Tuning a nanobody against a Micrococcales helicase

The target is a helicase from Micrococcales, possibly just one domain of it. The site is mostly loops, with some strand and helix, and mixes aromatic and aliphatic side chains with both acidic and basic ones.

Target sequence: MTAVGGSGARDEPSPAGRRAPLQLRVGGASREELHTRLAKLGIQLNDGARTLLEDSCFDTRAPETLEVVQRSLQQLGLASGGTLPQITAAARAQGLAPLPPDAGPYLRLAITDQGQAPDSILSAGRAPTGAVHVHSVPLRADHDYPKGFYLRVVDGVTWLRAFRCDDEYVWPADAVLALRAPEGGGVPASSDREAVPEC

Starting nanobody (VHH): QVQLQESGGGLVQPGGSLRLSCAASGRTVSTYYMSWFRQAPGKEREFVAVAGGSGGRTFYADSVQGRFTVSRDDAKNTVYLQMNSLKPEDTAVYYCAIGMNWGDSTDMDYWGQGTQVTVSA

Numbering runs sequentially along each chain, without an antibody scheme. Every structure and effect below comes from a computed prediction, not a measurement. Each variant is built on the working design, meaning the best so far, and compared with it.

Variant 1. Tyr110Asp replaces a CDR3 ring that rests on target Ile121 and Leu122. The predicted effect is favorable for binding. Asp110 makes no steady contact with the target, so the contacts don't explain the gain. The replacement is carried forward.

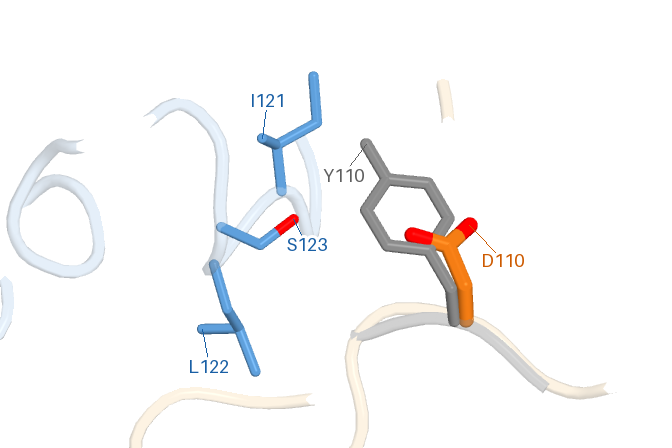
Tyr110Asp near target Ile121, Leu122 and Ser123, with the old side chain gray, the new one orange and target residues blue. Throughout, dashed lines are the polar contacts of just the one model drawn; the discussion ignores those that don't recur across predictions.

Variant 2. Asp109Tyr changes the neighboring CDR3 residue, which lies against target Leu122. According to the prediction, the binder is no better or worse at holding the target. Tyr109 leans on the same leucine, so the ring apparently adds little. Asp109 stays.

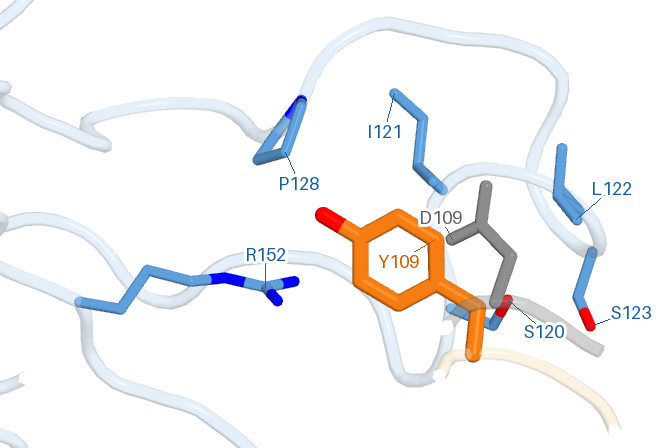
Asp109Tyr with target Ile121, Leu122 and Ser123.

Variant 3. Asp104Thr/Asp107Arg replaces two CDR3 acids. Asp104 sits against target Asn46 and the like-charged Asp47, hydrogen-bonding to the backbone of Asp47 and Gly48. Asp107 hydrogen-bonds to target Asn46 and Tyr150 and forms a salt bridge with Arg161. The modelled interaction is greatly weakened, and no reliable pose emerges. An arginine facing Arg161 would plausibly be repelled, though the two replacements can't be separated here. Both are dropped.

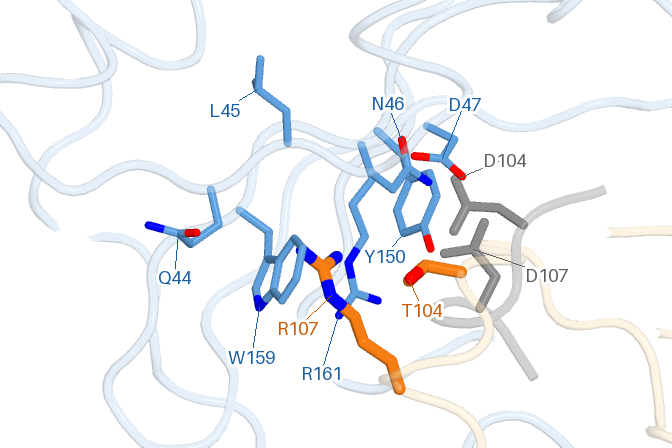
Asp104Thr/Asp107Arg overlaid on the earlier pose, with target Asn46, Asp47, Tyr150 and Arg161.

Variant 4. Trp102Glu replaces a CDR3 indole lying against target Asp144 and Arg164. This binder is predicted to grip the target far worse, and it cannot be placed with confidence. Glutamate could in principle pair with the arginine, but it gives up a broad flat surface and brings negative charge toward Asp144, which may be the problem. Trp102 stays.

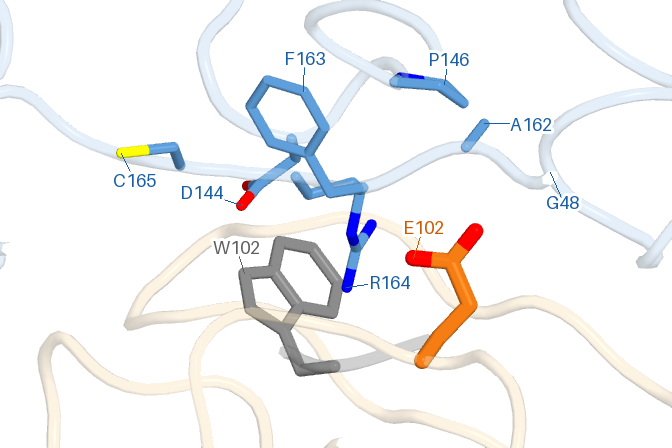
Trp102Glu with target Asp144, Phe163 and Arg164.

Variant 5. Arg27Lys/Gly103Ile changes a CDR1 arginine that grazes target Ser123 and Ala124, and a CDR3 glycine that just reaches target Arg164. In this model, the pair appears to leave the binder much worse at binding, with no dependable pose. A branched side chain could crowd the loop or forbid a backbone shape that glycine allows, but the lysine may contribute too. Neither is kept.

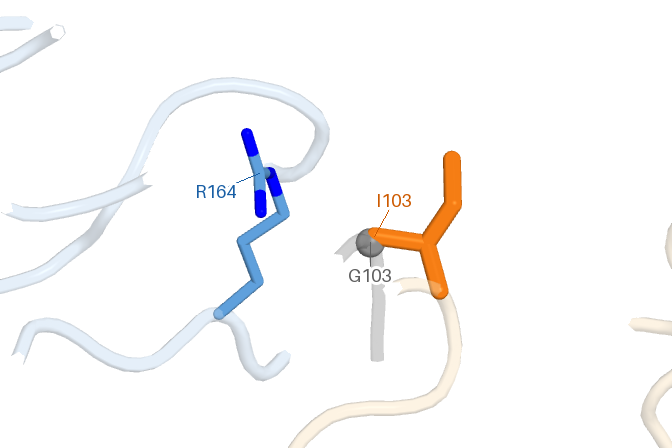
Gly103Ile beside target Arg164.

Variant 6. Met100Trp enlarges a CDR3 residue that contacts target Tyr169 and Pro172. The modelled interface is plausibly more stable. Trp100 nestles against target His133, Tyr150, Phe163 and Trp171, while binder Asn101 loses a hydrogen bond to the target's Ala162 backbone. A large, rigid indole probably fills this aromatic pocket better than a slim, flexible methionine. Trp100 joins the working design.

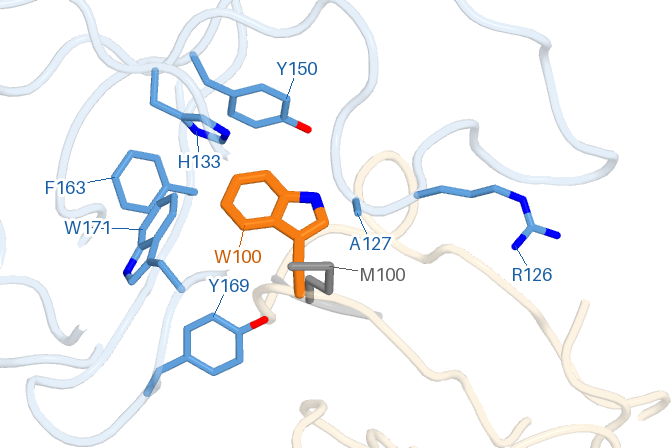
Met100Trp among target His133, Tyr150, Phe163, Tyr169 and Trp171.

Variant 7. Thr31Asp/Thr106Ser changes two threonines with only glancing contacts: Thr31 in CDR1 with target Tyr169, and Thr106 in CDR3 with target Asn46 and Arg161. The computed effect on binding is favorable. Asp31 now lies against target Arg126 and hydrogen-bonds to it through its own backbone, while Ser106 keeps the same light contacts. An acid near an arginine is a reasonable source of the gain, but this variant can't assign the credit. Both are carried forward.

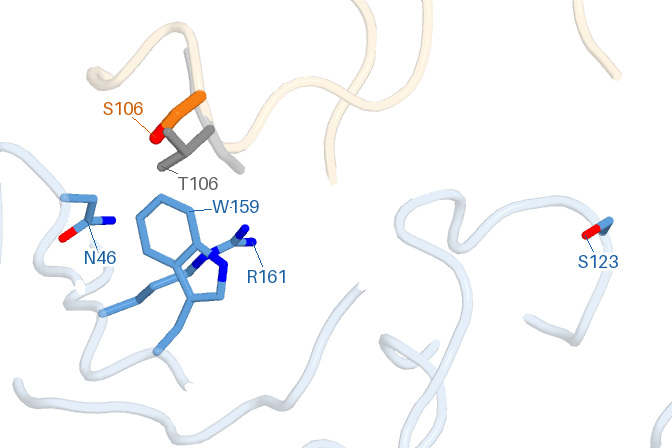
Thr106Ser with target Asn46 and Arg161.

Variant 8. Asp31Ser/Trp100Phe alters the residue contacting target Arg126 and the indole lodged among target Pro128, His133, Tyr150, Phe163 and Trp171. The prediction makes this binder far worse at holding the target. Ser31 only brushes target Gly125, and Phe100 retains just Pro128 and Tyr150, although binder Ser106 gains a backbone hydrogen bond to target Arg161. An underfilled pocket and the lost Arg126 contact could both matter. Both replacements are discarded.

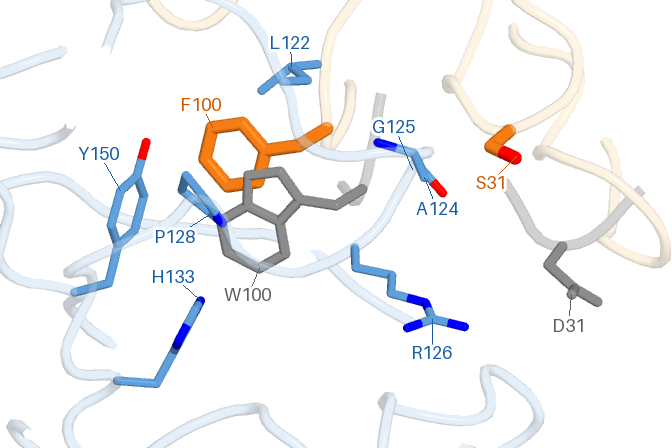
Asp31Ser/Trp100Phe with target Gly125, Arg126, Pro128, His133 and Tyr150.

Variant 9. Tyr33Leu replaces a CDR1 tyrosine that hydrogen-bonds to both the side chain and backbone of target Asp166 and rests on Tyr169. The predicted interaction is severely weakened, and the binder finds no convincing pose. Leucine is hydrophobic but has neither a ring nor a hydroxyl, so it presumably can't serve both target residues as tyrosine does. Tyr33 stays.

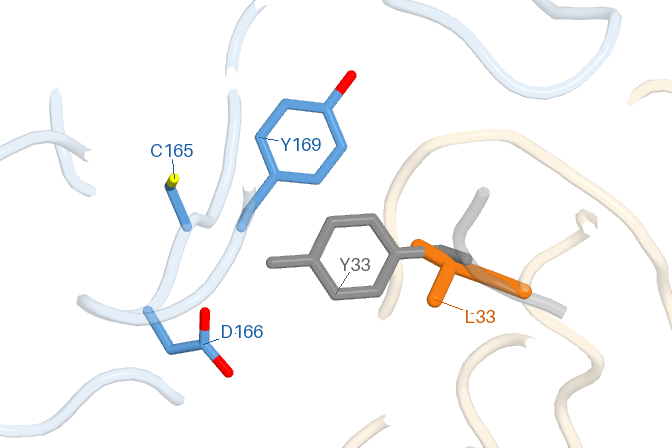
Tyr33Leu with target Cys165, Asp166 and Tyr169.

Variant 10. Tyr32Asp replaces the adjacent CDR1 ring, which sits against target Leu122 and Arg126. This binder is expected to grip the target better. Asp32 itself hardly reaches target Gly125, but binder Trp100 gains a hydrogen bond to the target's Leu122 backbone and contacts with Ser123 and Arg126. In exchange, binder Asp104 loses its Asn46 contact and Asp47 backbone bond, and Asp107 its bond to target Tyr150. Removing the ring may let this target loop settle around Trp100. Asp32 enters the working design.

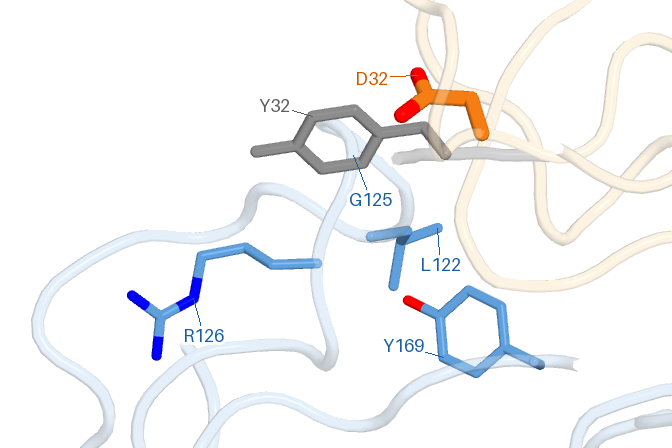
Tyr32Asp with target Leu122, Gly125 and Arg126.

Variant 11. Asp32Asn/Asp109Pro changes the residue skimming target Gly125 and a CDR3 aspartate that now contacts target Ile121 and Leu122 and hydrogen-bonds to Leu122 and Ser123. In this model, the binder appears worse at binding. Asn32 gains a bond to the Gly125 backbone, but Pro109 keeps only the Leu122 contact, and binder Trp100 loses its Leu122 bond. Proline has neither a backbone NH nor a polar side chain, which may explain the loss, though Asn32 could share the blame. Neither is kept.

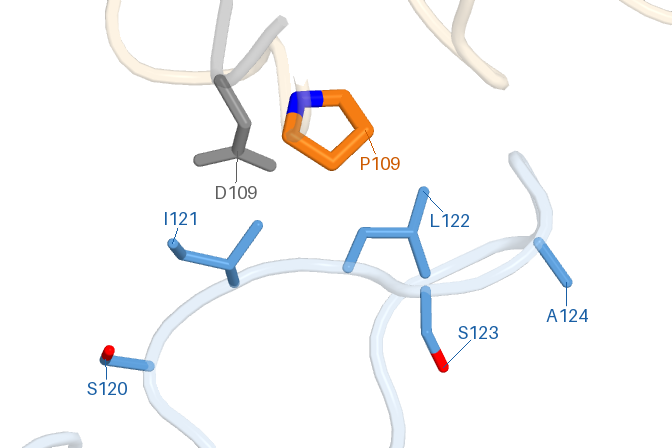
Asp109Pro with target Ile121, Leu122 and Ser123.

Variant 12. Asp32Tyr/Tyr33Asn restores the ring at 32, where aspartate grazes target Gly125, and replaces the tyrosine engaging target Asp166 and Tyr169. The predicted interface is much less stable. Tyr32 now touches target Ala124, Asn33 has no lasting contact, and binder Trp100 loses its bond to the target's Leu122 backbone. Both replacements could contribute, since one undoes an earlier gain and the other gives up the Asp166 bonds. Both are dropped.

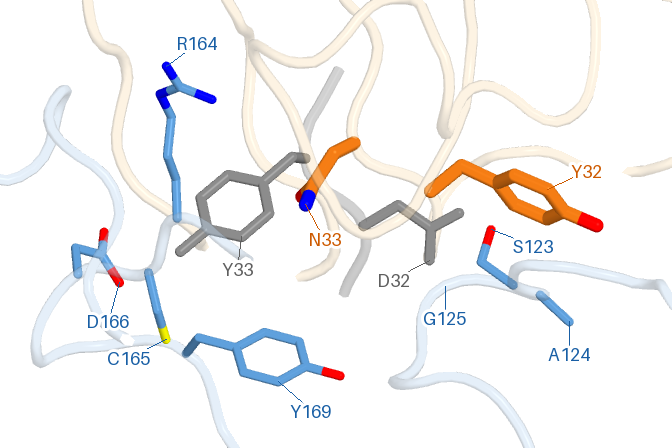
Asp32Tyr/Tyr33Asn with target Ala124, Gly125, Asp166 and Tyr169.

Variant 13. Asp107Leu replaces the acid that hydrogen-bonds to target Asn46 and pairs with Arg161. The predicted effect is strongly unfavorable for binding, with no trustworthy pose. Leucine is similar in size and shape but can make neither interaction, suggesting that this spot needs polar, negatively charged chemistry. That also fits variant 3. Asp107 stays.

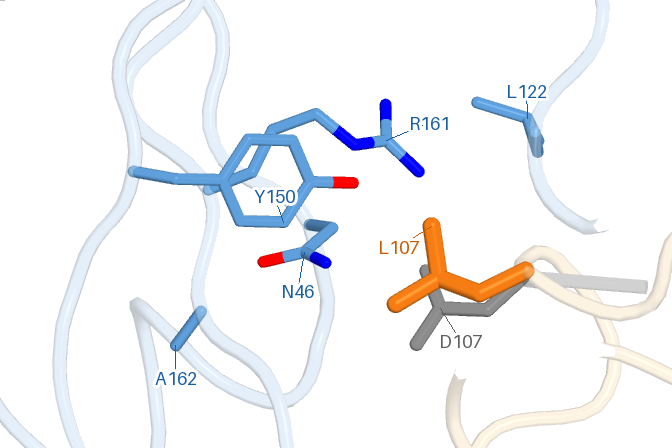
Asp107Leu overlaid on the earlier pose, with target Asn46, Tyr150 and Arg161.

Variant 14. Trp102His shrinks the ring that now spans target His143, Asp144 and Arg164. According to the prediction, the binder holds the target far less well. His102 reaches only Arg164. Binder Arg57 in CDR2 also lets go of target His143, and Tyr33 loses its bond to the Asp166 backbone. Taken with the glutamate result, this suggests that the full breadth of the indole matters, perhaps also in positioning neighboring contacts. Trp102 is retained.

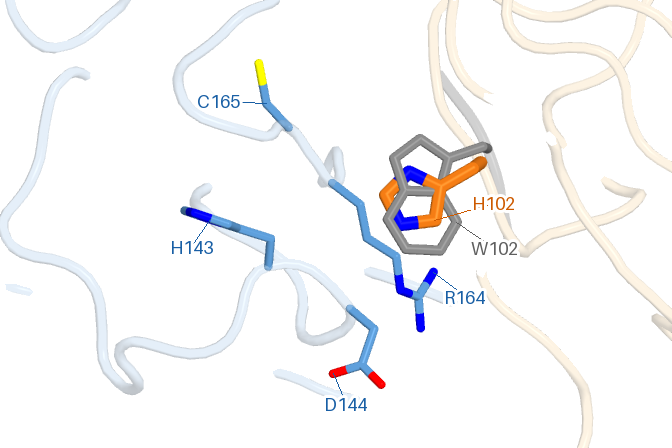
Trp102His with target His143, Asp144 and Arg164.

Variant 15. Tyr33Asn, this time alone, replaces the tyrosine that bonds to target Asp166 and lies against Tyr169. The modelled interaction is greatly weakened. Asn33 again has no steady partner, and binder Arg57 loses its hydrogen bonds to target His143 and Asp166. This replacement alone could therefore account for variant 12. Since neither leucine nor asparagine substitutes, the position probably needs tyrosine's combination of reach, ring and hydroxyl. Tyr33 stays.

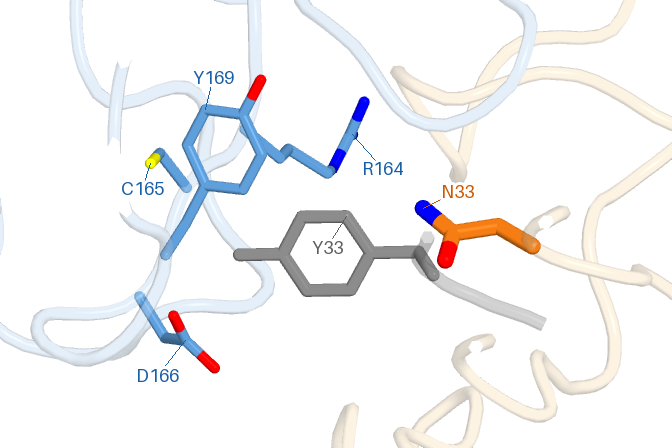
Tyr33Asn with target Arg164, Asp166 and Tyr169.

Variant 16. Asp107Glu adds one methylene to the acid engaging target Asn46 and Arg161. This binder is predicted to grip the target worse. Glu107 keeps both interactions and even adds a hydrogen bond to target Tyr150. Despite some new backbone bonds elsewhere, binder Asp104 loses its salt bridge to target Arg164, Ser106 its bond to target Asp47, and Trp100 its contact with target Ser123. Keeping the charge seems to limit the damage relative to leucine, but the extra length may displace CDR3. Asp107 is kept.

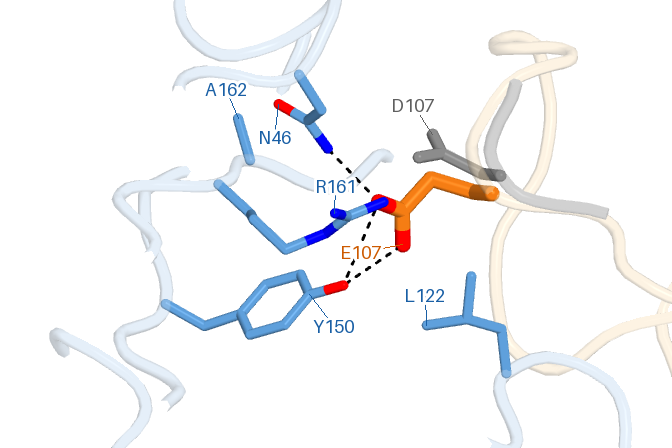
Asp107Glu with target Asn46, Tyr150 and Arg161.

Variant 17. Asp31Ser, on its own, changes a CDR1 residue that by now only brushes target Tyr169. In this model, it appears to leave the binder worse at binding. Ser31 makes the same faint contact, while binder Ser106 loses its bond to target Asp47. The local contacts don't explain this, though a longer-range effect of the charge is possible. The drop is smaller than in variant 8, hinting that Trp100Phe added to that loss, although the background differs. Asp31 stays.

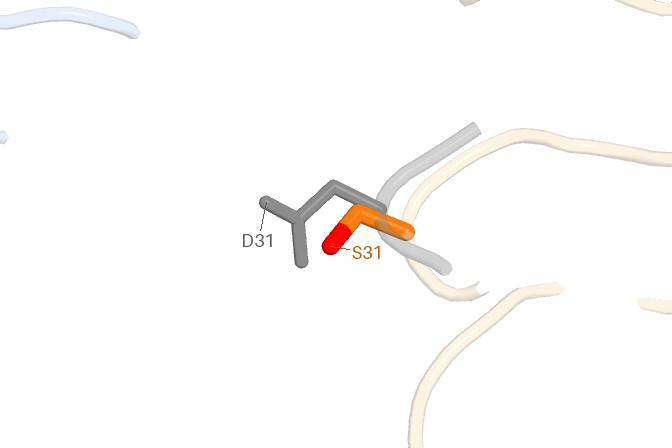
Asp31Ser, with no target residue near enough to be drawn.

The best design overall is variant 10, which carries Thr31Asp/Tyr32Asp/Met100Trp/Thr106Ser/Tyr110Asp. It is predicted to bind far better than the starting nanobody, and its interface is modelled with confidence.

Final sequence: QVQLQESGGGLVQPGGSLRLSCAASGRTVSDDYMSWFRQAPGKEREFVAVAGGSGGRTFYADSVQGRFTVSRDDAKNTVYLQMNSLKPEDTAVYYCAIGWNWGDSSDMDDWGQGTQVTVSA

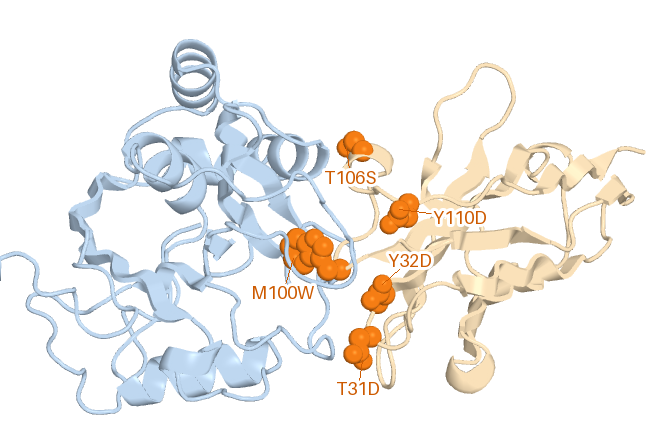
The final complex, with the target pale blue, the binder pale orange and side chains that differ from the start as orange spheres.

For this target, the predictions favor three large aromatic side chains on the binder. Trp100 fills the pocket lined by target His133, Tyr150, Phe163 and Trp171. Trp102 covers target His143, Asp144 and Arg164, and Tyr33 bonds to target Asp166 while resting on Tyr169. They also favor a short acid at binder position 107, facing target Asn46 and Arg161.

Binder Arg57, Phe59, Asn101, Asp104 and Ser106 supply further contacts, though none is tested alone. Asp109 bonds to target Leu122 and Ser123, yet tyrosine does about as well there in an earlier background. Around the rim, the predictions prefer aspartate to tyrosine at binder positions 32 and 110, and to serine at 31, despite little direct contact.

On these predictions, avoid shrinking the three aromatics, or lengthening or neutralizing Asp107. Treat isoleucine at 103 and proline at 109 with caution, since each appears only in a double variant that loses ground.